Side-chain substitutions in a minibinder against L-2,4-diaminobutyric acid acetyltransferase

The target is L-2,4-diaminobutyric acid acetyltransferase from Pseudomonadota, with the sequence: MTRAAIARAAAPPLAQEATHLFRTPRVTDGAAIHRLIAECPPLDLNAVYAYLLLCQHFSGTCVVAESPGGSIDGFVSAYVPPGQADRLFIWQVAVHERARGQRLARHMLHDLLRRPGLAAIRRLETTVGPDNHASRRTFIRLAADLGAHVAEQPFFGKQLFGQAEHDDEMLLSIGPFASTSR

The starting design is a minibinder of 74 residues: SLKEILEFLLSDEERRKRAEKILKKVGKEEGISAETVEIFLENPDKLSPKDRKKLGFYAFLIYLFEKQIEEMKQ

Co-folded model of the target and the binder:
Amino acid sequence: MTRAAIARAAAPPLAQEATHLFRTPRVTDGAAIHRLIAECPPLDLNAVYAYLLLCQHFSGTCVVAESPGGSIDGFVSAYVPPGQADRLFIWQVAVHERARGQRLARHMLHDLLRRPGLAAIRRLETTVGPDNHASRRTFIRLAADLGAHVAEQPFFGKQLFGQAEHDDEMLLSIGPFASTSR
Amino acid sequence: SLKEILEFLLSDEERRKRAEKILKKVGKEEGISAETVEIFLENPDKLSPKDRKKLGFYAFLIYLFEKQIEEMKQ
């Protein structure tokens, strides 16, 4: 067994203090979020205005990680699917390369699930590509933190955008879990 | 589906006006003309797959927002 394989098996506890502030986005964050996504390939980059809409109208299901210096180093976008009030679908998770190794994705997801407005959430869903091992590991660790089961299945969801290149993506489902709202 | 999203967005005059305004604004940033946005709303299958995918994403965001408004009225 290589040193790298052993190191990947031993993750530090989440209880270590994060240096970042985890908060809802503000409309004034939209441009900084757009720049963050642009610097996080292979994430799809959308119009600046789309991030302004997310900050203005979806702030309750989105998170930013703000550094002590004021930079936006992380962003999670999510929504509650219409008619499925106990589910949270995670759209994008971005962490800047300069802030890697600080568990920002895991911290942001916990911050989101602790919100009083999301107390009814019992399941978390996201899509992962077959080769996105880092994203898959993050969500598996989150599930362990929540004491929840992880299921992975082929994603045959509706073709909202005509994204045929995503036909091989997997739906990762985490839950049920108890509310962690405080 | 995109068809269901657009049917919802176009079924109310004020919702359609808001959706069209937003789509034209994001389309301009993406280099997509106002005319192409109008074609998208009437018949998205006439667009290139690239333009349809981009405008489809923004239409979905608007759909989610409009659904929140509709649910608050109930």

All structures and binding effects described here are computed, and experiments might show otherwise.

The first step substitutes L to E at position 2, in the binder's first helix. Per the model, binding moves neither up nor down to any real extent. L2 only grazes the target's Q159 and L160, whereas E2 lies against target F161 and hydrogen bonds to its backbone. Binder F40 and R52 also reach that phenylalanine. These added contacts bring no evident benefit, and the starting design remains the running best.

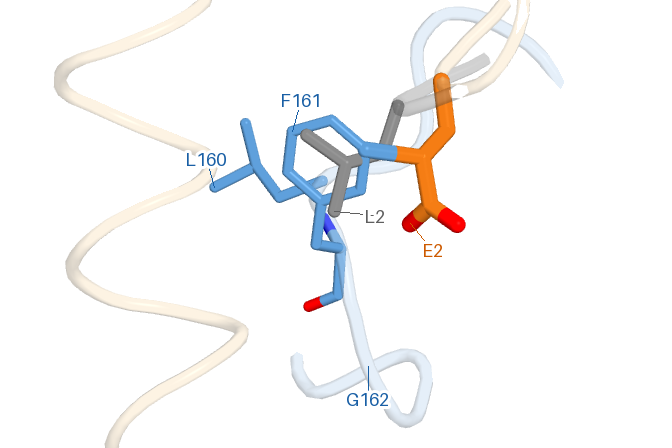
L to E at binder position 2, with the old side chain in gray, the new one in orange, and target L160, F161 and G162 in blue. Throughout, dashed lines are the polar contacts of just the one model drawn; the discussion ignores those that don't recur across predictions.

Following E to Y at position 30, in the second helix, the complex is predicted to be less stable. E30 hydrogen bonds to the backbone of target A47, in a loop. A carboxylate suits an exposed backbone amide, and the bulkier tyrosine may be unable to replace it, although the variant cannot be placed reliably enough to tell. E30 stays.

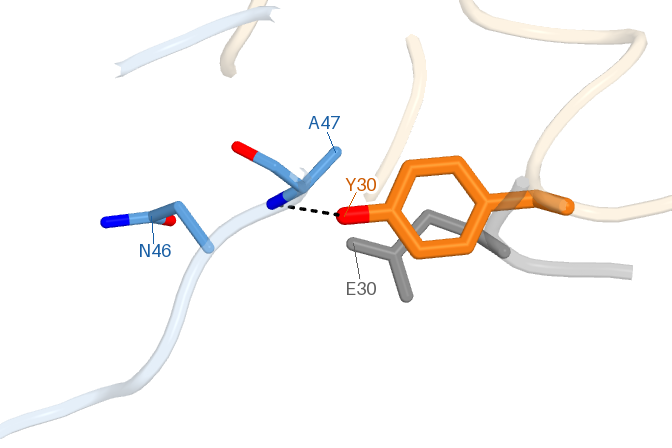
E to Y at binder position 30, beside target N46 and A47.

The next step makes L to W at position 64, in the fourth helix. Predicted affinity worsens greatly. L64 sits among the target's F58, Y79, P82 and W91, a nonpolar site lined with rings. The variant has no dependable bound structure, but a plausible inference is that the rigid indole is too large for a space that accommodates leucine. L64 is retained.

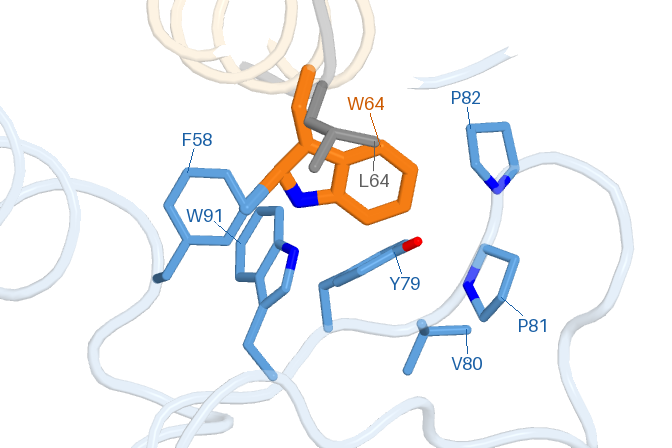
L to W at binder position 64, among target F58, Y79, P82 and W91.

A binder with L to W at both positions 61 and 64 is a far weaker predicted hit than the running best. L61, a helical turn from L64, rests against target A50 and W91. Again the binder's placement is uncertain, and the pair is discarded. Since W64 alone is already damaging, the effect of W61 cannot be separated out.

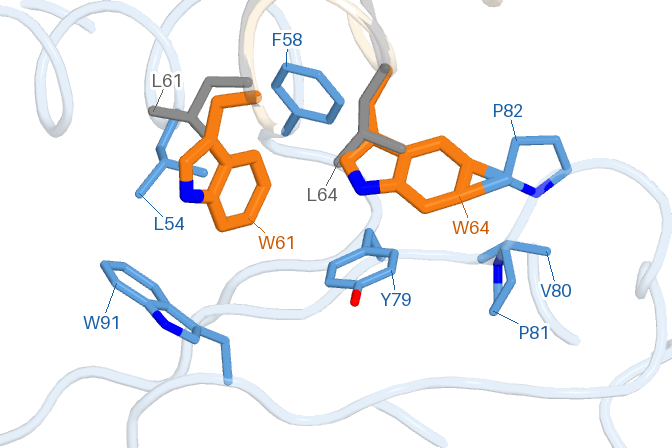
L to W at binder positions 61 and 64, with target L54, F58, Y79, P82 and W91.

Combining K to I at position 53 with Y to W at position 58 seems to diminish predicted affinity sharply. Both lie in the fourth helix, where K53 meets target F161 and Q163, while Y58 contacts target N46, A47 and A50 and hydrogen bonds to the A47 backbone. Lost charge or added bulk could be responsible, but no trustworthy complex emerges to distinguish them. Neither substitution is kept.

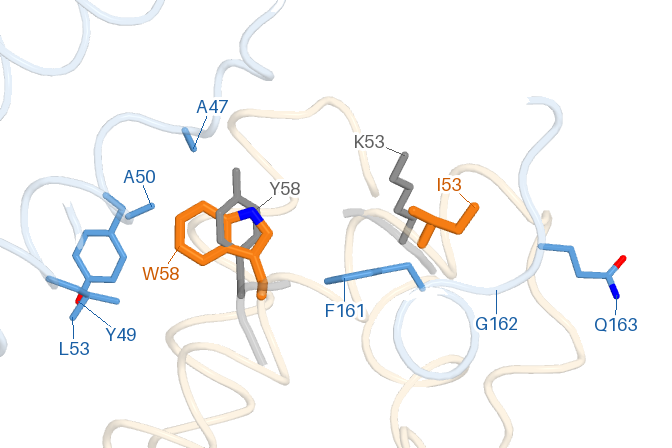
K to I at binder position 53 and Y to W at 58, with target A47, Y49, A50, F161 and Q163.

After E to I at position 71, near the end of the fourth helix, modelled binding stays about level. E71 only brushes the target loop at P82 and G83, and isoleucine finds no lasting contact. A hydrophobic group probably has little to bury at this edge of the interface, and the running best is unchanged.

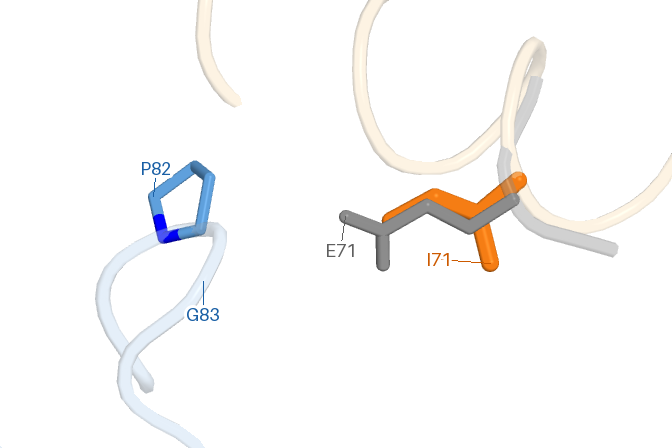
E to I at binder position 71, near target P82 and G83.

With I to Y at position 22, in the second helix, the computed complex is about equally stable. I22 lies against target Y49, and the tyrosine keeps that contact while extending to target L53. The site appears to have room for a ring without rewarding it, so the substitution is not adopted.

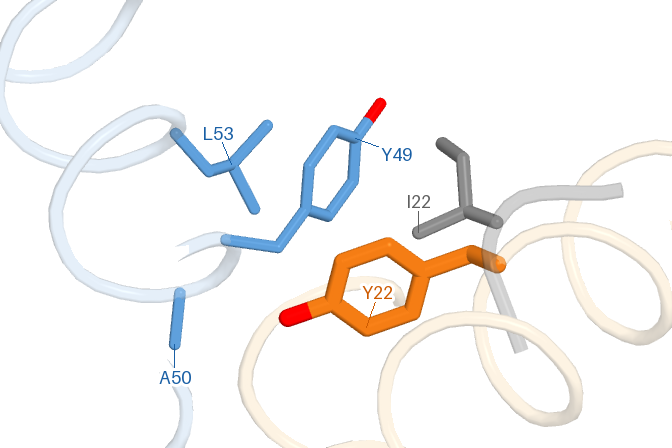
I to Y at binder position 22, with target Y49, A50 and L53.

The following step pairs F to V at position 57 with F to Y at position 65, both in the fourth helix. Predicted affinity improves. Valine keeps the contacts with target W91 and F161 but gives up target N46, and Y65 meets target H57 and F58 just as F65 does. The smaller residue may fit more easily beside the aromatic rings, or the new hydroxyl may suit the histidine's surroundings. Neither substitution can be credited alone, and both enter the running best.

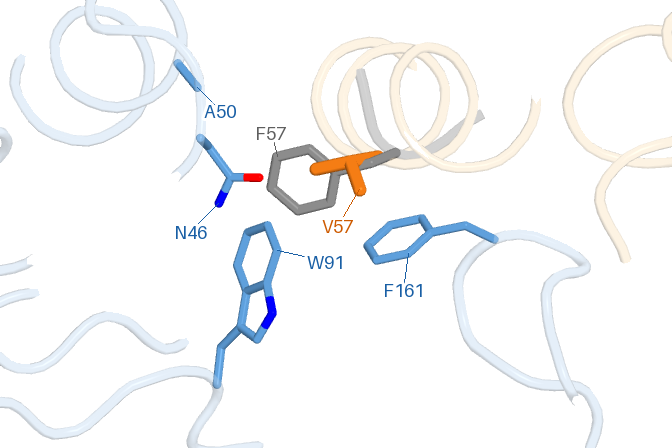
F to V at binder position 57, with target N46, A50, W91 and F161.

Carrying Y to Q at position 65, the binder is a weaker predicted hit than this new running best. Glutamine still reaches target H57 but loses target F58. A flexible polar amide presumably covers this aromatic patch less well than a ring does. Y65 is retained.

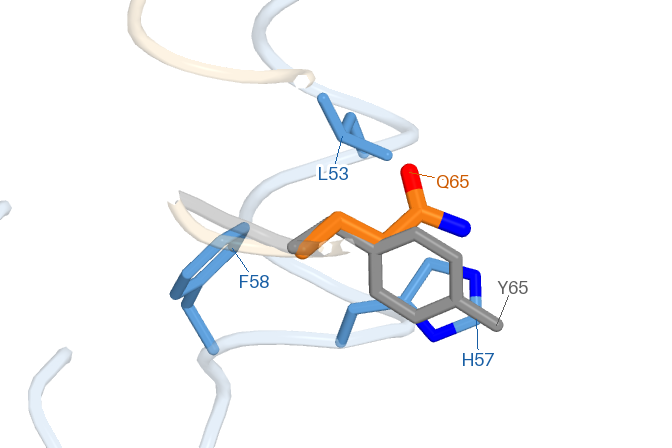
Y to Q at binder position 65, with target L53, H57 and F58.

Together, R to T at position 52, K to F at position 54 and Y to Q at position 65 appear to reduce computed affinity severely. In the running best, neither R52 nor K54 holds a persistent target contact, and the variant cannot be positioned with confidence. The loss exceeds that from Q65 alone, suggesting that at least one of the other fourth-helix substitutions is harmful here, though the contacts do not explain how. All are dropped.

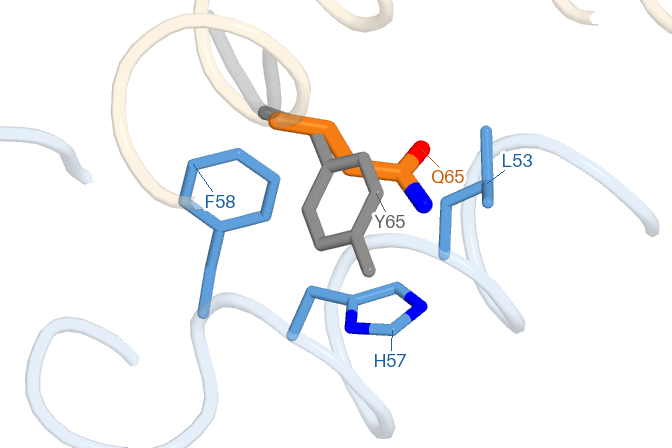
Y to Q at binder position 65, one of this step's substitutions, with target L53, H57 and F58.

Per the model, binding after Y to L at position 58 moves upward. Leucine keeps target A50 but gives up the contacts with target N46 and A47, including the backbone hydrogen bond. Elsewhere, binder E30, V57 and L61 gain contact with target A47, N46 and L53, respectively, while binder K25 leaves target Y49. The smaller side chain may let its neighbours settle closer, outweighing the lost bond. L58 is carried forward.

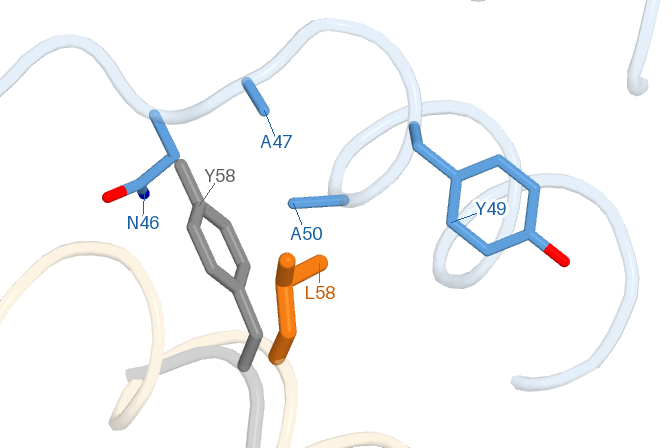
Y to L at binder position 58, with target N46, A47, Y49 and A50.

Following I to V at position 22, V to G at position 26 and I to M at position 62, the predicted complex is much more stable. In the second helix, V22 touches target L53 as well as Y49, while G26 nearly withdraws from Y49. In the fourth, M62 grazes target L53, where I62 has no regular partner. Binder K25 and L58 gain contact with target Y49, and binder E30 hydrogen bonds to the backbone of target V48, although binder Y63 loses target P82. Reduced bulk may let the second helix approach more closely, but the individual contributions are unresolved. All three join the running best.

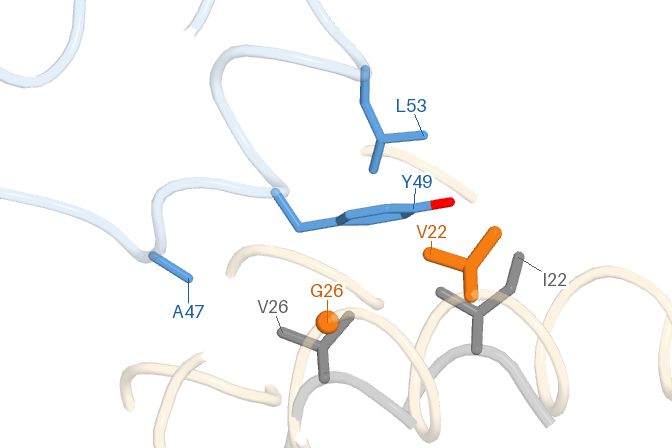
I to V at binder position 22 and V to G at 26, with target A47, Y49 and L53.

The next step combines L to F at position 58, L to I at position 64 and Y to P at position 65. Predicted affinity is roughly maintained. Binder F58 trades target A47 for L53, I64 keeps the leucine's partners, and P65 touches target F58 in addition to H57. Binder E29 gains a hydrogen bond to the backbone of target Y49, but binder V22 and V57 lose target L53 and W91, respectively. Gains and losses may cancel, with proline possibly straining the helix. The running best stands.

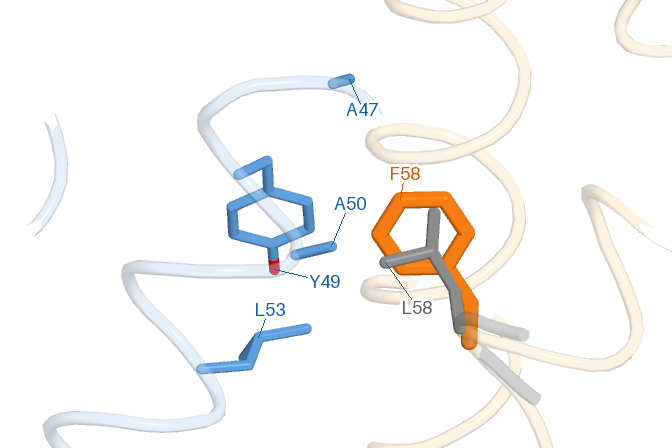
L to F at binder position 58, with target A47, Y49, A50 and L53.

The binder with E to P at position 29, in the second helix, is a stronger predicted hit than the running best. Both residues only skim target V48, so the contacts do not account for the gain. Proline restricts the backbone and might help position the adjacent E30, or removing a negative charge might help. P29 is carried forward.

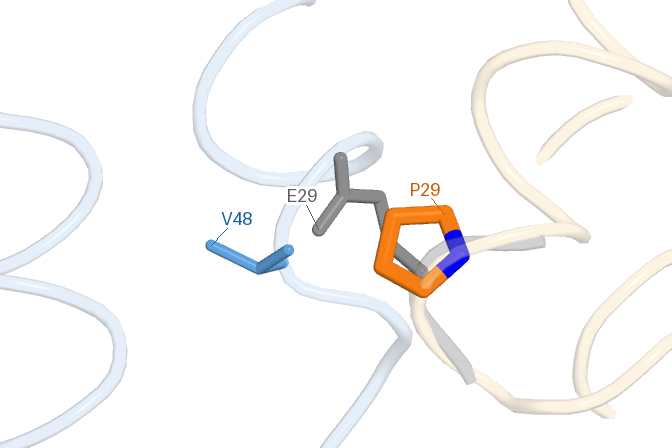
E to P at binder position 29, beside target V48.

Substituting F to W at position 60, in the fourth helix, seems to leave predicted affinity intact. F60 rests against target Y79, and tryptophan keeps this contact while reaching target L160 and F161. The larger ring is apparently accommodated, unlike at position 64, but offers no clear advantage. F60 stays.

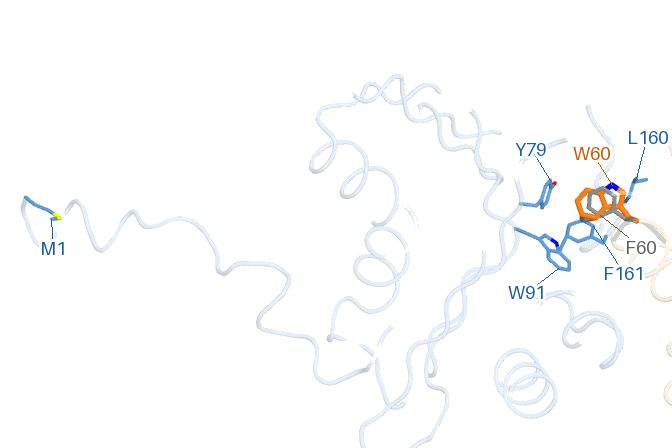
F to W at binder position 60, with target Y79, W91, L160 and F161.

After F to D at position 60, modelled binding moves steeply downward. The ring that meets target Y79 is removed, and no reliable bound arrangement is found. Since phenylalanine and tryptophan both serve, the site probably needs a broad nonpolar surface, whereas a short carboxylate would be costly to withdraw from water. The substitution is rejected.

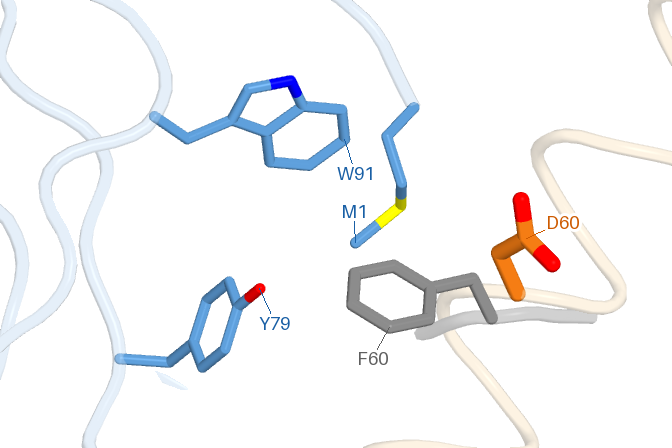
F to D at binder position 60, with target Y79 and W91.

Following E to A at position 71, the complex is predicted to be about as stable as before. In the running best, E71 now hydrogen bonds to the backbone of target G83, while alanine makes no sustained contact. That bond seems to be worth little, perhaps because water competes for it. The running best is unchanged.

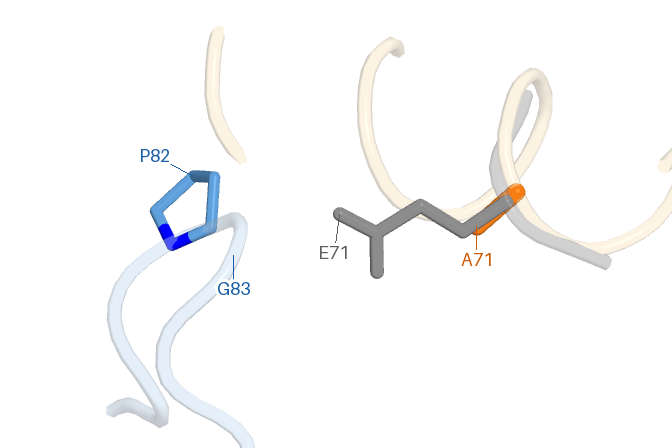
E to A at binder position 71, near target P82 and G83.

Another step makes E to R at position 71. Computed affinity is essentially maintained. Arginine replaces the hydrogen bond with a glancing contact at target G83. Tolerance of charge reversal, as of isoleucine and alanine, suggests that this position contributes little, and E71 stays.

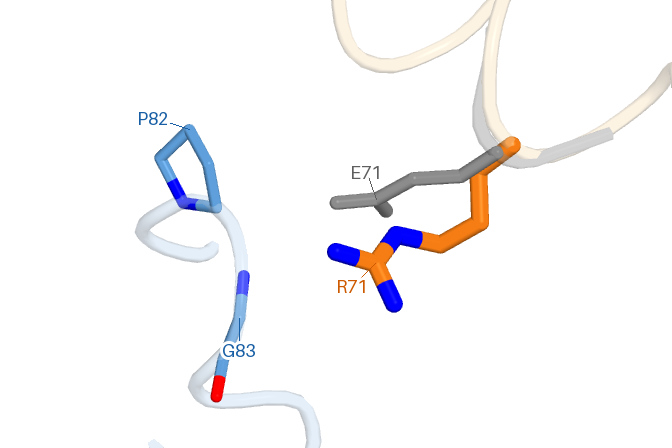
E to R at binder position 71, near target P82 and G83.

The best design overall is the one reached with E to P at position 29. It differs from the start by V22, G26, P29, V57, L58, M62 and Y65, and it is predicted to bind far better, with a confidently modelled interface.

Its sequence is: SLKEILEFLLSDEERRKRAEKVLKKGGKPEGISAETVEIFLENPDKLSPKDRKKLGVLAFLMYLYEKQIEEMKQ

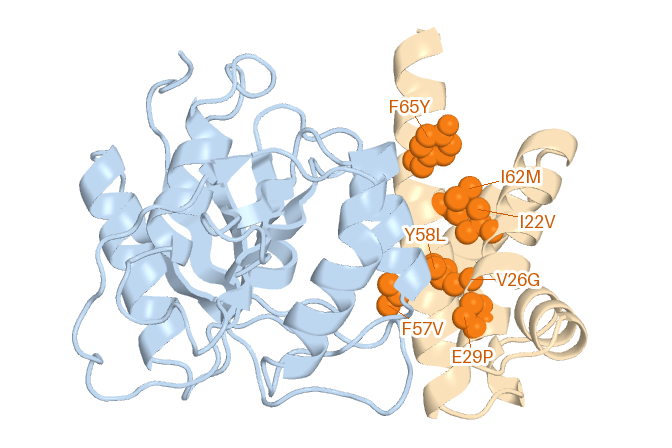
The whole final complex, with the target in pale blue, the binder in pale orange and the side chains that differ from the start as orange spheres.

The predictions favor a binder whose fourth helix presents moderately sized nonpolar side chains to the target's aromatic surface. Binder V57 meets target N46, W91 and F161; binder L58 meets target Y49 and A50; binder L61 lies among target A50, L53, L54, F58 and W91; and binder L64 fits against target F58, Y79 and P82. Position 60 favors an aromatic ring beside target Y79. Position 65, beside target H57, favors tyrosine over glutamine, although proline is tolerated in combination with other substitutions.

Around this core, the favored design has small residues at 22 and 26 near target Y49, tested only together with M62, and proline at 29. It keeps E30, which hydrogen bonds to the backbone of target V48, and K53, which forms a salt bridge with target D44. Position 71 accepts varied chemistry. The predictions disfavor tryptophan at 64, aspartate at 60 and tyrosine at 30, as well as I53 with W58, and T52 with F54 and Q65. On the whole they reward a close fit of compact side chains, while larger ones that merely reach more of the target bring no clear gain.